Refining a minibinder against a Lactobacillus PolC polymerase

The target was a portion, possibly a single domain, of the PolC-type DNA polymerase III from an unclassified Lactobacillus. PolC enzymes replicate the chromosome in many Gram-positive bacteria.

Target sequence: MTLNFVAIDFETGNNERSSACSLGLAVVRNSEIQDSFYSLINPPTPITPDTQKIHGISNEDVANAPTFDQIWPHIQYFFKQDCLVAAHNAPFDLGVLRATANYYNIYFEPVLSIDTVTTSRKLYPEIRRHSLDAMTRYLKIDLPHHHRSIDDAIACAQILLTQEKHFGDFVLKGMVRSF

Starting binder, 94 residues: MKEEERLRKLLAAIVEALEASRNARLRALAPRLREIAREEDVERLRRLAASLLGERSSEEDAREVMRYIDEHGGPSFAKSKGDLLADYDGDDDQ

Modelled complex:
């Protein structure tokens, strides 16, 4: 039995959902991470000091980065109707994805999604916290630069793969949603 | 060791959900999964349960089962509001 999905993580520049300023994406095929994608994004609105303190990305860092519409042709394959998209707090990251795409008049069909906060709460109900850093510590998964989108996306993928290895995919399929 | 205990608790919950289903096809899986759950070798247990559930159930069936488990289960720990919110931000404290 094998999993095929992409794990995503966005950093945002401010409280607007369209303010994506970096994207990490881990491609999982046959239950193995086989590829990854990382890009800074030049957001349509400025990065605030509060969000910069969290992820370390400044307005200068993104000034010459591609805009999301320039990135989309390179990643759109992963967001087809039957593709599974994982994220740690998937409603947030998929909401950011859709709002950022919509800013550039890019629309795509609902995807299948799985939220590793939800799976972690259901599969490990006896631990106190299910944040990305708590889960990676508990499962002994590397998280070298938390709040760097590629490292967070890879960690999310590894959480889901660990859960599939230990519990099988039936319960995980039961937590898949359309987004 | 901890993972085996969690798996066995989860399988027991799945059996209960299957027994409670209004779908006769799902109810018919419960005796088979209950027998599989007696397997002492955890790797054989995983393979047999995965084969039964994977070949005999759809994604919609899995959602029904997990919804039942949600409605009849609860968290093992009391969580503060702050702990619940921290799960979504990826940090315990900022």
């Amino acid at each position: 039995m094998t999993l095929n999905f992409v794990a995503i993580d966005f950093e945002t520049g401010n409280n607007e959902r369209s303010s994506a300023c970096s994207l990490g994406l881990a491609v999982v095929r046959n239950s193995e991470i086989q590829d990854s994608f990382y890009s800074l994004i030049n957001p349509p609105t400025p990065i605030t000091p509060d969000t910069q303190k969290i992820h370390g990305i400044s307005n200068e860092d993104v000034a010459n980065a591609p805009t999301f519409d320039q990135i989309w042709p390179h990643i759109q394959y992963f967001f087809k109707q039957d593709c599974l998209v994982a994220a740690h707090n998937a409603p947030f990251d998929l909401g950011v994805l859709r709002a950022t795409a919509n800013y550039y008049n890019i629309y795509f069909e609902p995807v299948l999604s799985i939220d590793t906060v939800t799976t972690s709460r259901k599969l490990y109900p006896e631990i106190r916290r299910h944040s990305l850093d708590a889960m990676t510590r508990y499962l002994k998964i590397d998280l070298p630069h938390h709040h760097r989108s590629i490292d967070d996306a890879i960690a999310c993928a590894q959480i889901l793969l660990t859960q599939e290895k230990h519990f099988g995919d039936f319960v995980l399929k039961g937590m898949v949603r359309s987004f | 060791m901890k993972e085996e205990e969690r798996l066995r608790k989860l399988l027991a919950a799945i059996v209960e959900a299957l027994e409670a289903s209004r779908n006769a096809r799902l109810r018919a899986l419960a005796p088979r999964l209950r027998e599989i759950a007696r397997e002492e070798d955890v790797e054989r247990l995983r393979r047999l349960a995965a084969s039964l559930l994977g070949e005999r159930s759809s994604e919609e069936d899995a959602r029904e089962v997990m919804r039942y488990i949600d409605e009849h289960g609860g968290p093992s720990f009391a969580k503060s509001k702050g702990d619940l919110l921290a799960d979504y931000d990826g940090d315990d404290d900022q």

The site spanned two neighbouring regions of the target. One was a helical stretch carrying His166, Phe167, Phe170, Val171 and Lys173, faced by the binder's first, third and fourth helices. The other, rich in basic residues, ran from Arg121 to Ser131 and lay against the binder's first helix and long C-terminal loop.

Every structure described here, and every gain, loss or tie in binding, was a computational estimate rather than a measurement. Each step changed the best binder so far, called the parent, and was compared with it.

Step 1. R6M replaced an arginine in the binder's first helix that lay against the target's Tyr124 and Phe167 and hydrogen-bonded to Tyr138. Predicted binding after R6M was about the same, and the parent was kept. Methionine retained Phe167 and reached Pro125, but gave up both tyrosines. Its long, flexible, nonpolar side chain apparently made up for the lost interactions.

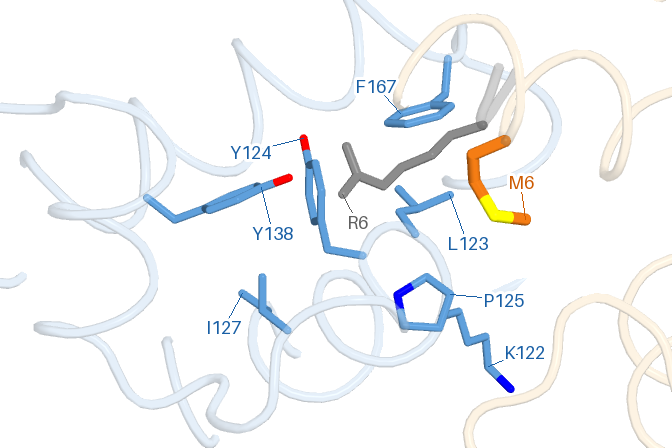
R6M near the target's Tyr124, Pro125, Tyr138 and Phe167, with the old side chain gray, the new one orange and target residues blue. These views use one predicted model apiece and draw its polar contacts as dashes; the text counts only contacts that most of the models share.

Step 2. Three changes were made to the binder: R6M+L53F+L85F. Arg6 had the contacts just described, Leu53 in the third helix rested on the target's Phe170, and Leu85 in the loop had no stable partner. The computed outcome was a steep decline, and no reliable pose emerged. Since R6M alone had been tolerated, suspicion fell on the phenylalanines or the combination.

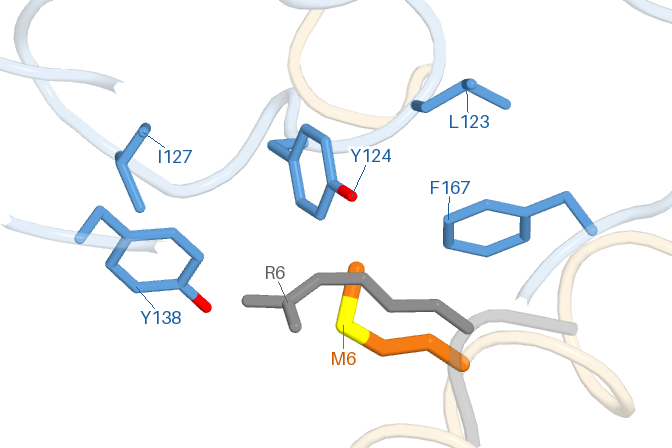
R6M overlaid on the parent's pose, near the target's Tyr124, Tyr138 and Phe167.

Step 3. The E59R variant altered a glutamate in the fourth helix that touched the target's Lys173 and Val176. The predicted result was a large loss relative to the parent, with the binder's position left uncertain. Reversing the charge beside a lysine plausibly turned attraction into repulsion.

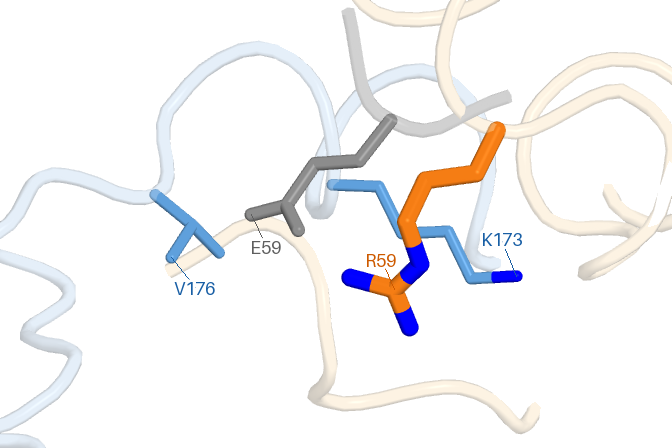
E59R overlaid on the parent's pose, beside the target's Lys173 and Val176.

Step 4. V65W+M66T+D87Q involved both regions. In the fourth helix, Val65 contacted the target's Phe170, and Met66 contacted Val171 and Gly174. In the loop, Asp87 formed a salt bridge with the target's Arg121 and a hydrogen bond to the His130 backbone. Swapping in the three was predicted to leave a much weaker binder, and no dependable complex was obtained. Crowding by tryptophan, reduced nonpolar contact from threonine and loss of the aspartate's charge were all possible causes.

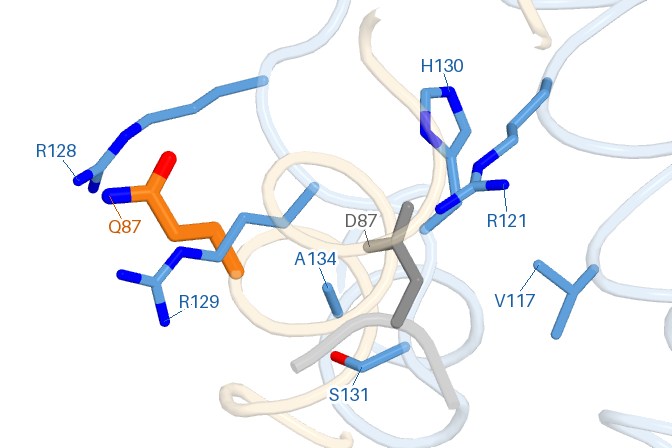
D87Q overlaid on the parent's pose, near the target's Arg121, Arg129 and His130.

Step 5. A62V+R63K+D87Q combined the same loop change with two others in the fourth helix, where Ala62 sat against the target's Phe170 and Lys173, and Arg63 against Gly174. Modelled binding afterwards was far weaker, with no trustworthy pose. Two large losses now shared D87Q, suggesting that the salt bridge mattered, although neither isolated it. Valine may also have been too bulky for the alanine's place.

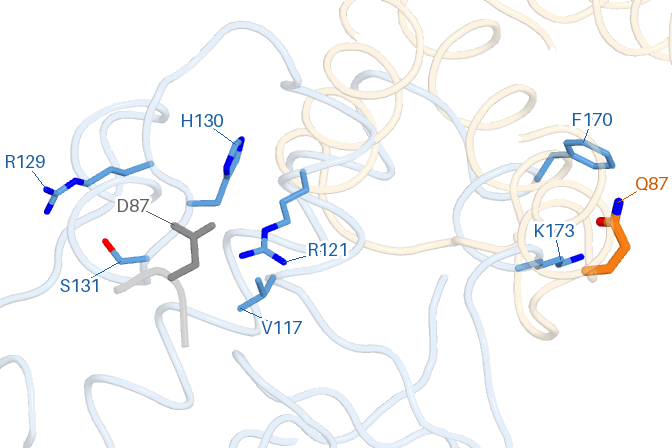
D87Q overlaid on the parent's pose, with the target's Arg121, His130, Phe170 and Lys173.

Step 6. The next changes were L7F+K81Q+L85F. Leu7 in the first helix leaned on the target's Phe167, while the loop residues Lys81 and Leu85 made no lasting contact. The predicted outcome was an improvement, and this variant became the parent. Phe7 kept the Phe167 contact, Gln81 remained free, and Phe85 only grazed the target's Arg121. Elsewhere, the binder's Phe77 gained contact with the target's Lys122, and the binder's Lys79 lost its hydrogen bonds but escaped the like charge of Arg121. Aromatic pairing or a better-placed loop could have helped, but no single change could be credited.

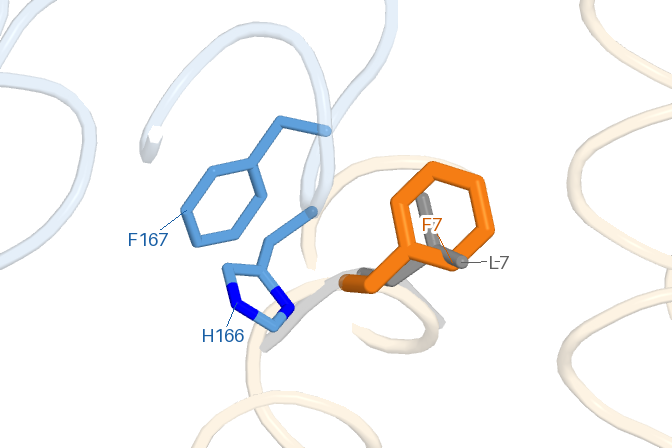
L7F beside the target's His166 and Phe167.

Step 7. The S76V variant changed a loop serine that just brushed the target's Pro125. The computed result was a gain over the parent, and Val76 was carried forward. Valine made only marginal contact with Pro125 and Lys122, too little to explain the gain. Its branched side chain may have restrained the loop.

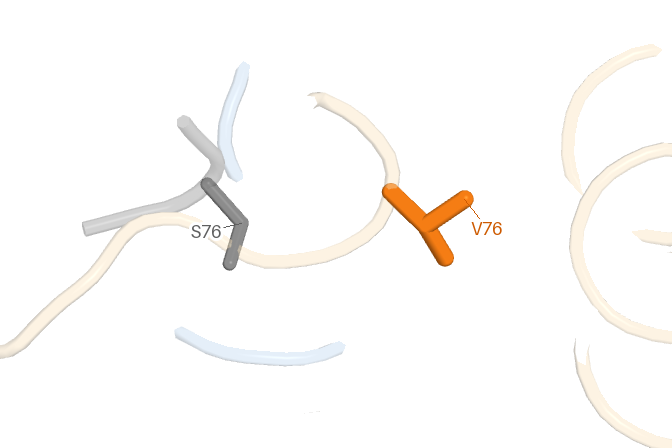
S76V, with the previous binder overlaid on the new pose and no target residue close enough to draw.

Step 8. A50K+S57K+E59Y began with Ala50, a third-helix residue without a steady partner. Ser57, in the following loop, touched the target's Phe170 and hydrogen-bonded through its backbone to Lys173, which Glu59 also contacted. Swapping in these residues left a far weaker binder by prediction, with no settled pose. Adding two positive charges and removing a negative one may have disfavored the approach to Lys173, echoing step 3, though the effects could not be separated.

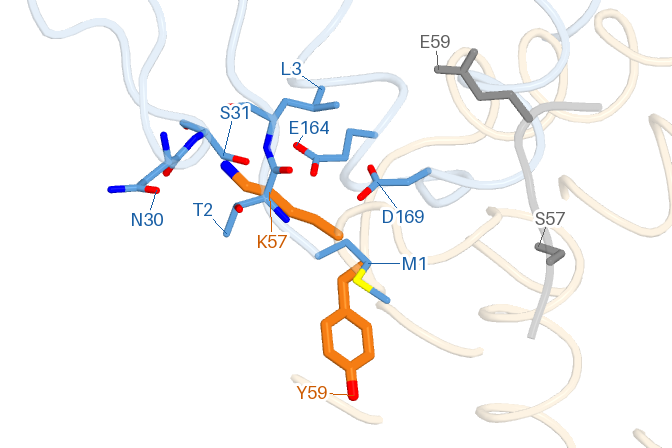
E59Y and S57K overlaid on the parent's pose, near the target's Met1, Glu164 and Asp169.

Step 9. K2P put proline at the start of the first helix, replacing a lysine with no consistent target contact. Predicted binding after K2P was much weaker, and the binder could not be placed reliably. The contacts offered no explanation, particularly as proline is usually tolerated in a helix's first turn.

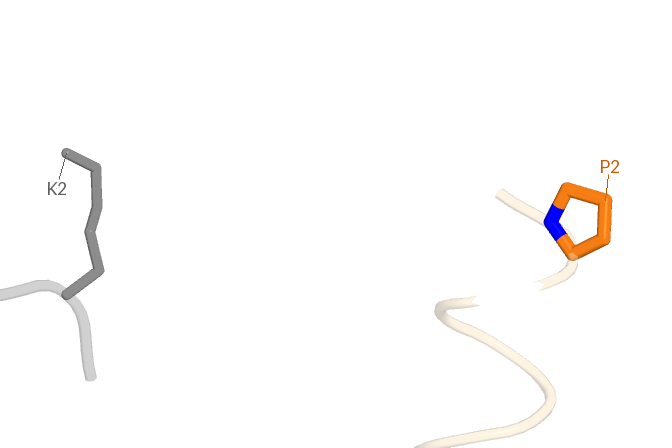
K2P overlaid on the parent's pose, with no target residue close enough to draw.

Step 10. A single change, L53F, was made where the third helix met the target's Phe170. The modelled outcome was a sharp decline, with no credible pose. The binder's Ile14, Ser57, Ala62 and Val65 also surrounded that ring, so a rigid aromatic side chain probably overfilled the pocket. This change could also have accounted for step 2.

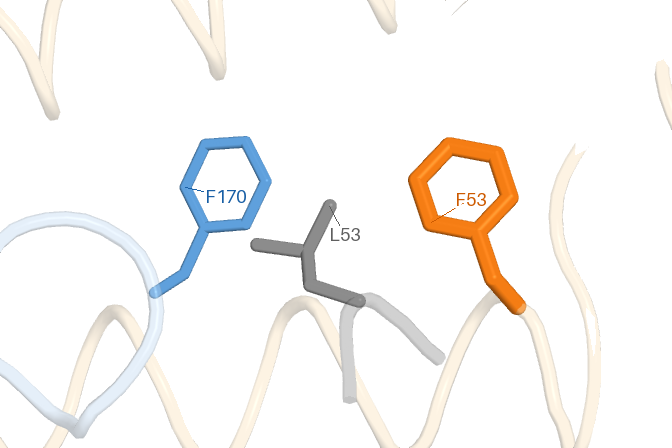
L53F overlaid on the parent's pose, next to the target's Phe170.

Step 11. The V65I variant added one carbon to another side chain resting on the target's Phe170. The predicted result was a loss relative to the parent. Isoleucine still touched Phe170, and the binder's Asp89 even gained a salt bridge with the target's Arg129. The pocket seemed to have little spare room, consistent with the larger loss in the variant containing Trp65.

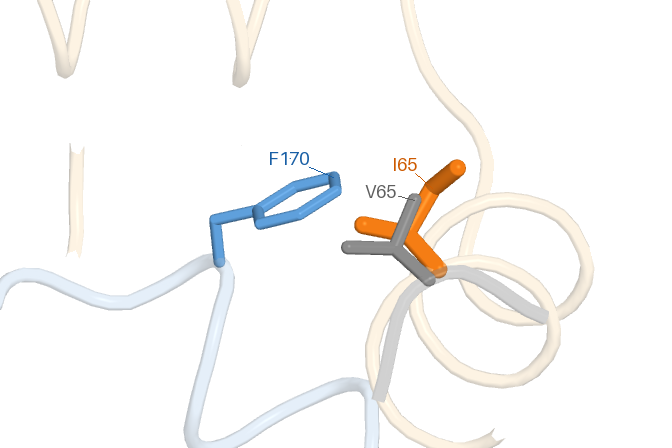
V65I against the target's Phe170.

Step 12. R6I replaced an arginine that, in this parent, hydrogen-bonded to the backbone of the target's Lys122 and Leu123 and lay on Pro125 and Phe167. Swapping in isoleucine was predicted to leave a weaker binder. Only the Phe167 contact survived, and the binder's Arg46 lost a hydrogen bond to the target's Lys165 backbone. Methionine had been tolerated without hydrogen bonds, so the likelier problem was isoleucine's shorter, branched shape.

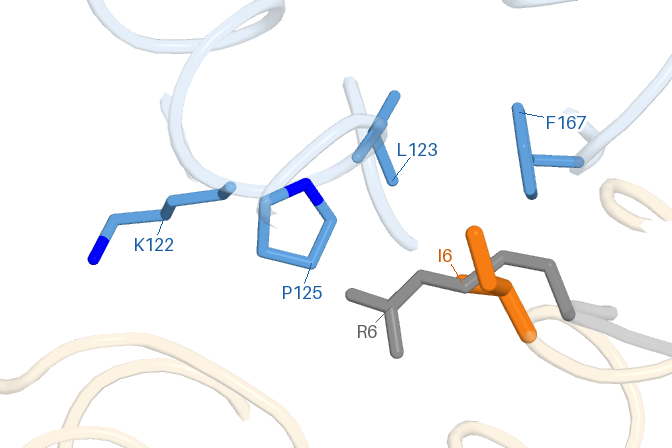
R6I near the target's Lys122, Leu123, Pro125 and Phe167.

Step 13. R6M+I69V+F85V changed that same arginine along with Ile69 in the fourth helix and Phe85 in the loop, neither of which held a target contact. Computed binding afterwards was stronger, and all three changes entered the parent. The pose shifted, with Met6 settling on the target's Leu123 and Phe167 while both valines stayed clear. The binder's Lys2 met Glu126, its Glu3 met Phe167, and its Tyr88 hydrogen-bonded to Arg121, although the Arg46 bond to Lys165 was lost. R6M alone had been neutral in the starting design, so the gain may have depended on the smaller valines or on earlier changes.

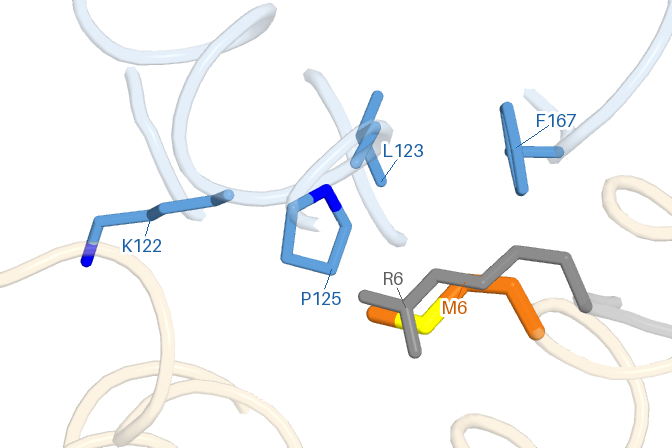
R6M near the target's Lys122, Leu123, Pro125 and Phe167.

Step 14. The change G54N was made in the third helix, at a glycine in slight contact with the target's Met1. The predicted outcome was a severe decline, leaving the pose unresolved. So faint a contact explained little. Glycine may have been needed for close packing or for the turn out of the helix.

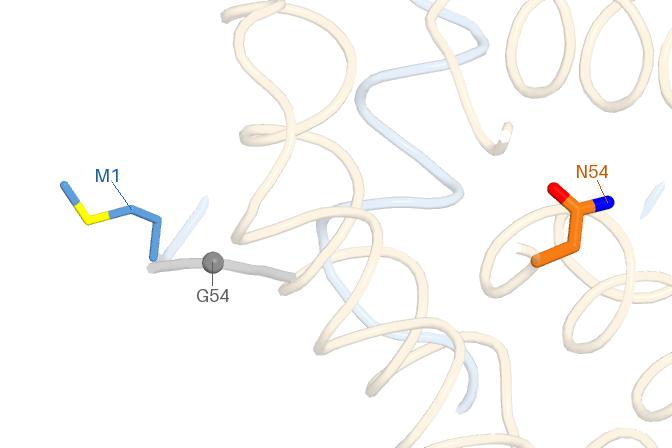
G54N overlaid on the parent's pose, near the target's Met1.

Step 15. The S57D variant altered the loop serine bordering the target's Phe170. The modelled result was a heavy loss relative to the parent, without a dependable pose. A charged group is costly to bury against an aromatic ring. Together with the lysine in step 8, this suggested a preference for a small, neutral residue.

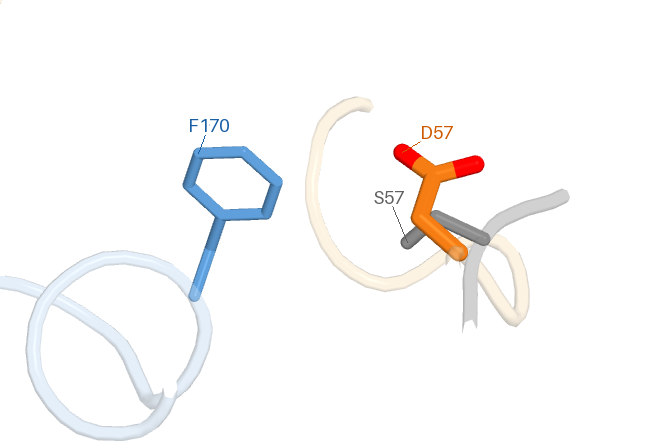
S57D beside the target's Phe170.

Step 16. F7Y+L53F+R63Y changed residues that touched the target's Phe167, Phe170 and Gly174, respectively. Swapping them in was expected to leave a much poorer binder, and no convincing pose was found. L53F had already caused a large loss alone, so little could be concluded about either tyrosine.

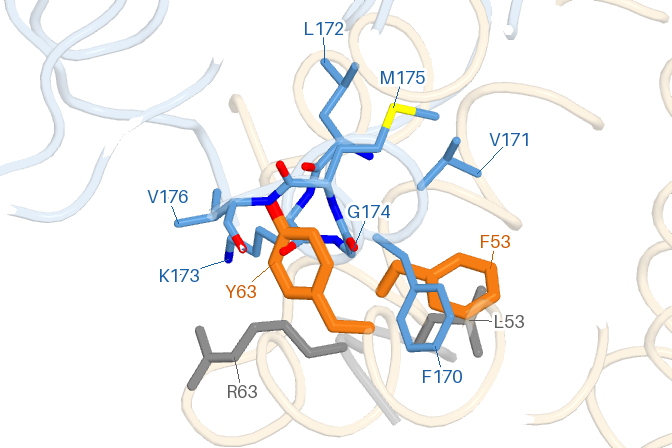
R63Y and L53F overlaid on the parent's pose, near the target's Phe170, Lys173 and Gly174.

Step 17. K2P was applied to the current parent, in which Lys2 lay against the target's Glu126. Predicted binding after K2P was stronger, and proline was retained. Pro2 kept the Glu126 contact and the binder's Met6 gained Pro125, while its Tyr88 lost contact with Arg121. Proline may have steadied the start of the helix in the shifted pose. The same change had caused a large loss in step 9, so its value apparently depended on the changes made in step 13.

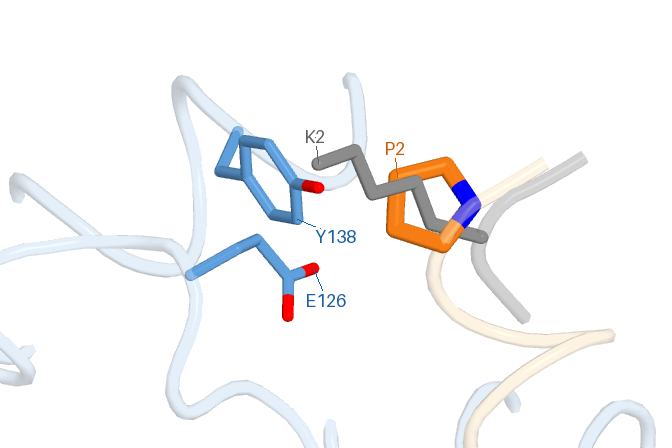
K2P near the target's Glu126 and Tyr138.

The best design overall came from step 17 and carried K2P+R6M+L7F+I69V+S76V+K81Q+L85V. It was predicted to bind far better than the starting design, with a confidently modelled interface.

Final binder: MPEEEMFRKLLAAIVEALEASRNARLRALAPRLREIAREEDVERLRRLAASLLGERSSEEDAREVMRYVDEHGGPVFAKSQGDLVADYDGDDDQ

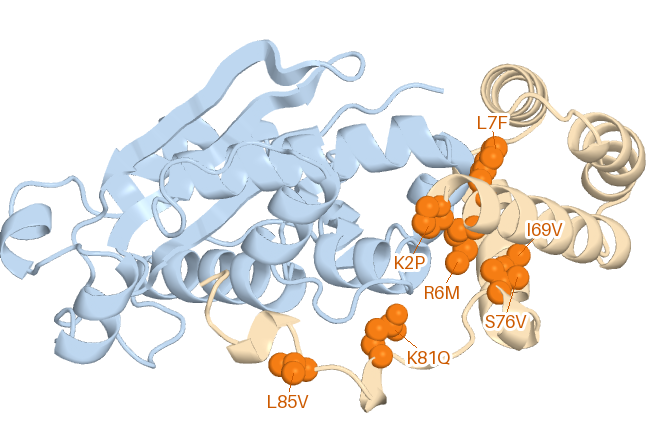
The final complex, with the target pale blue, the binder pale orange and side chains that differ from the start shown as orange spheres.

The predictions favored a binder that enclosed the target's two exposed phenylalanines. Around Phe170, they favored the existing snug arrangement of the binder's Ile14, Leu53, Ser57, Ala62 and Val65, with Gly54 preserved nearby and Met66 covering the target's Val171 and Gly174. Extra bulk at 53, 54 or 65 and charge at 57 were best avoided. Around Phe167, the best design used Phe7, Leu10 and a long, unbranched side chain at position 6, where methionine served and isoleucine fell short.

At the edges, the predictions favored acidic binder residues facing basic target residues: Glu59 with Lys173, Asp87 with Arg121 and Asp70 with Lys122. Reversing the first was strongly disfavored, the second was removed only alongside other changes, and the third went untested. Valine was favored at loop position 76 despite little direct contact, and proline at position 2 only in the later background, so such peripheral changes needed to be judged afresh in each parent.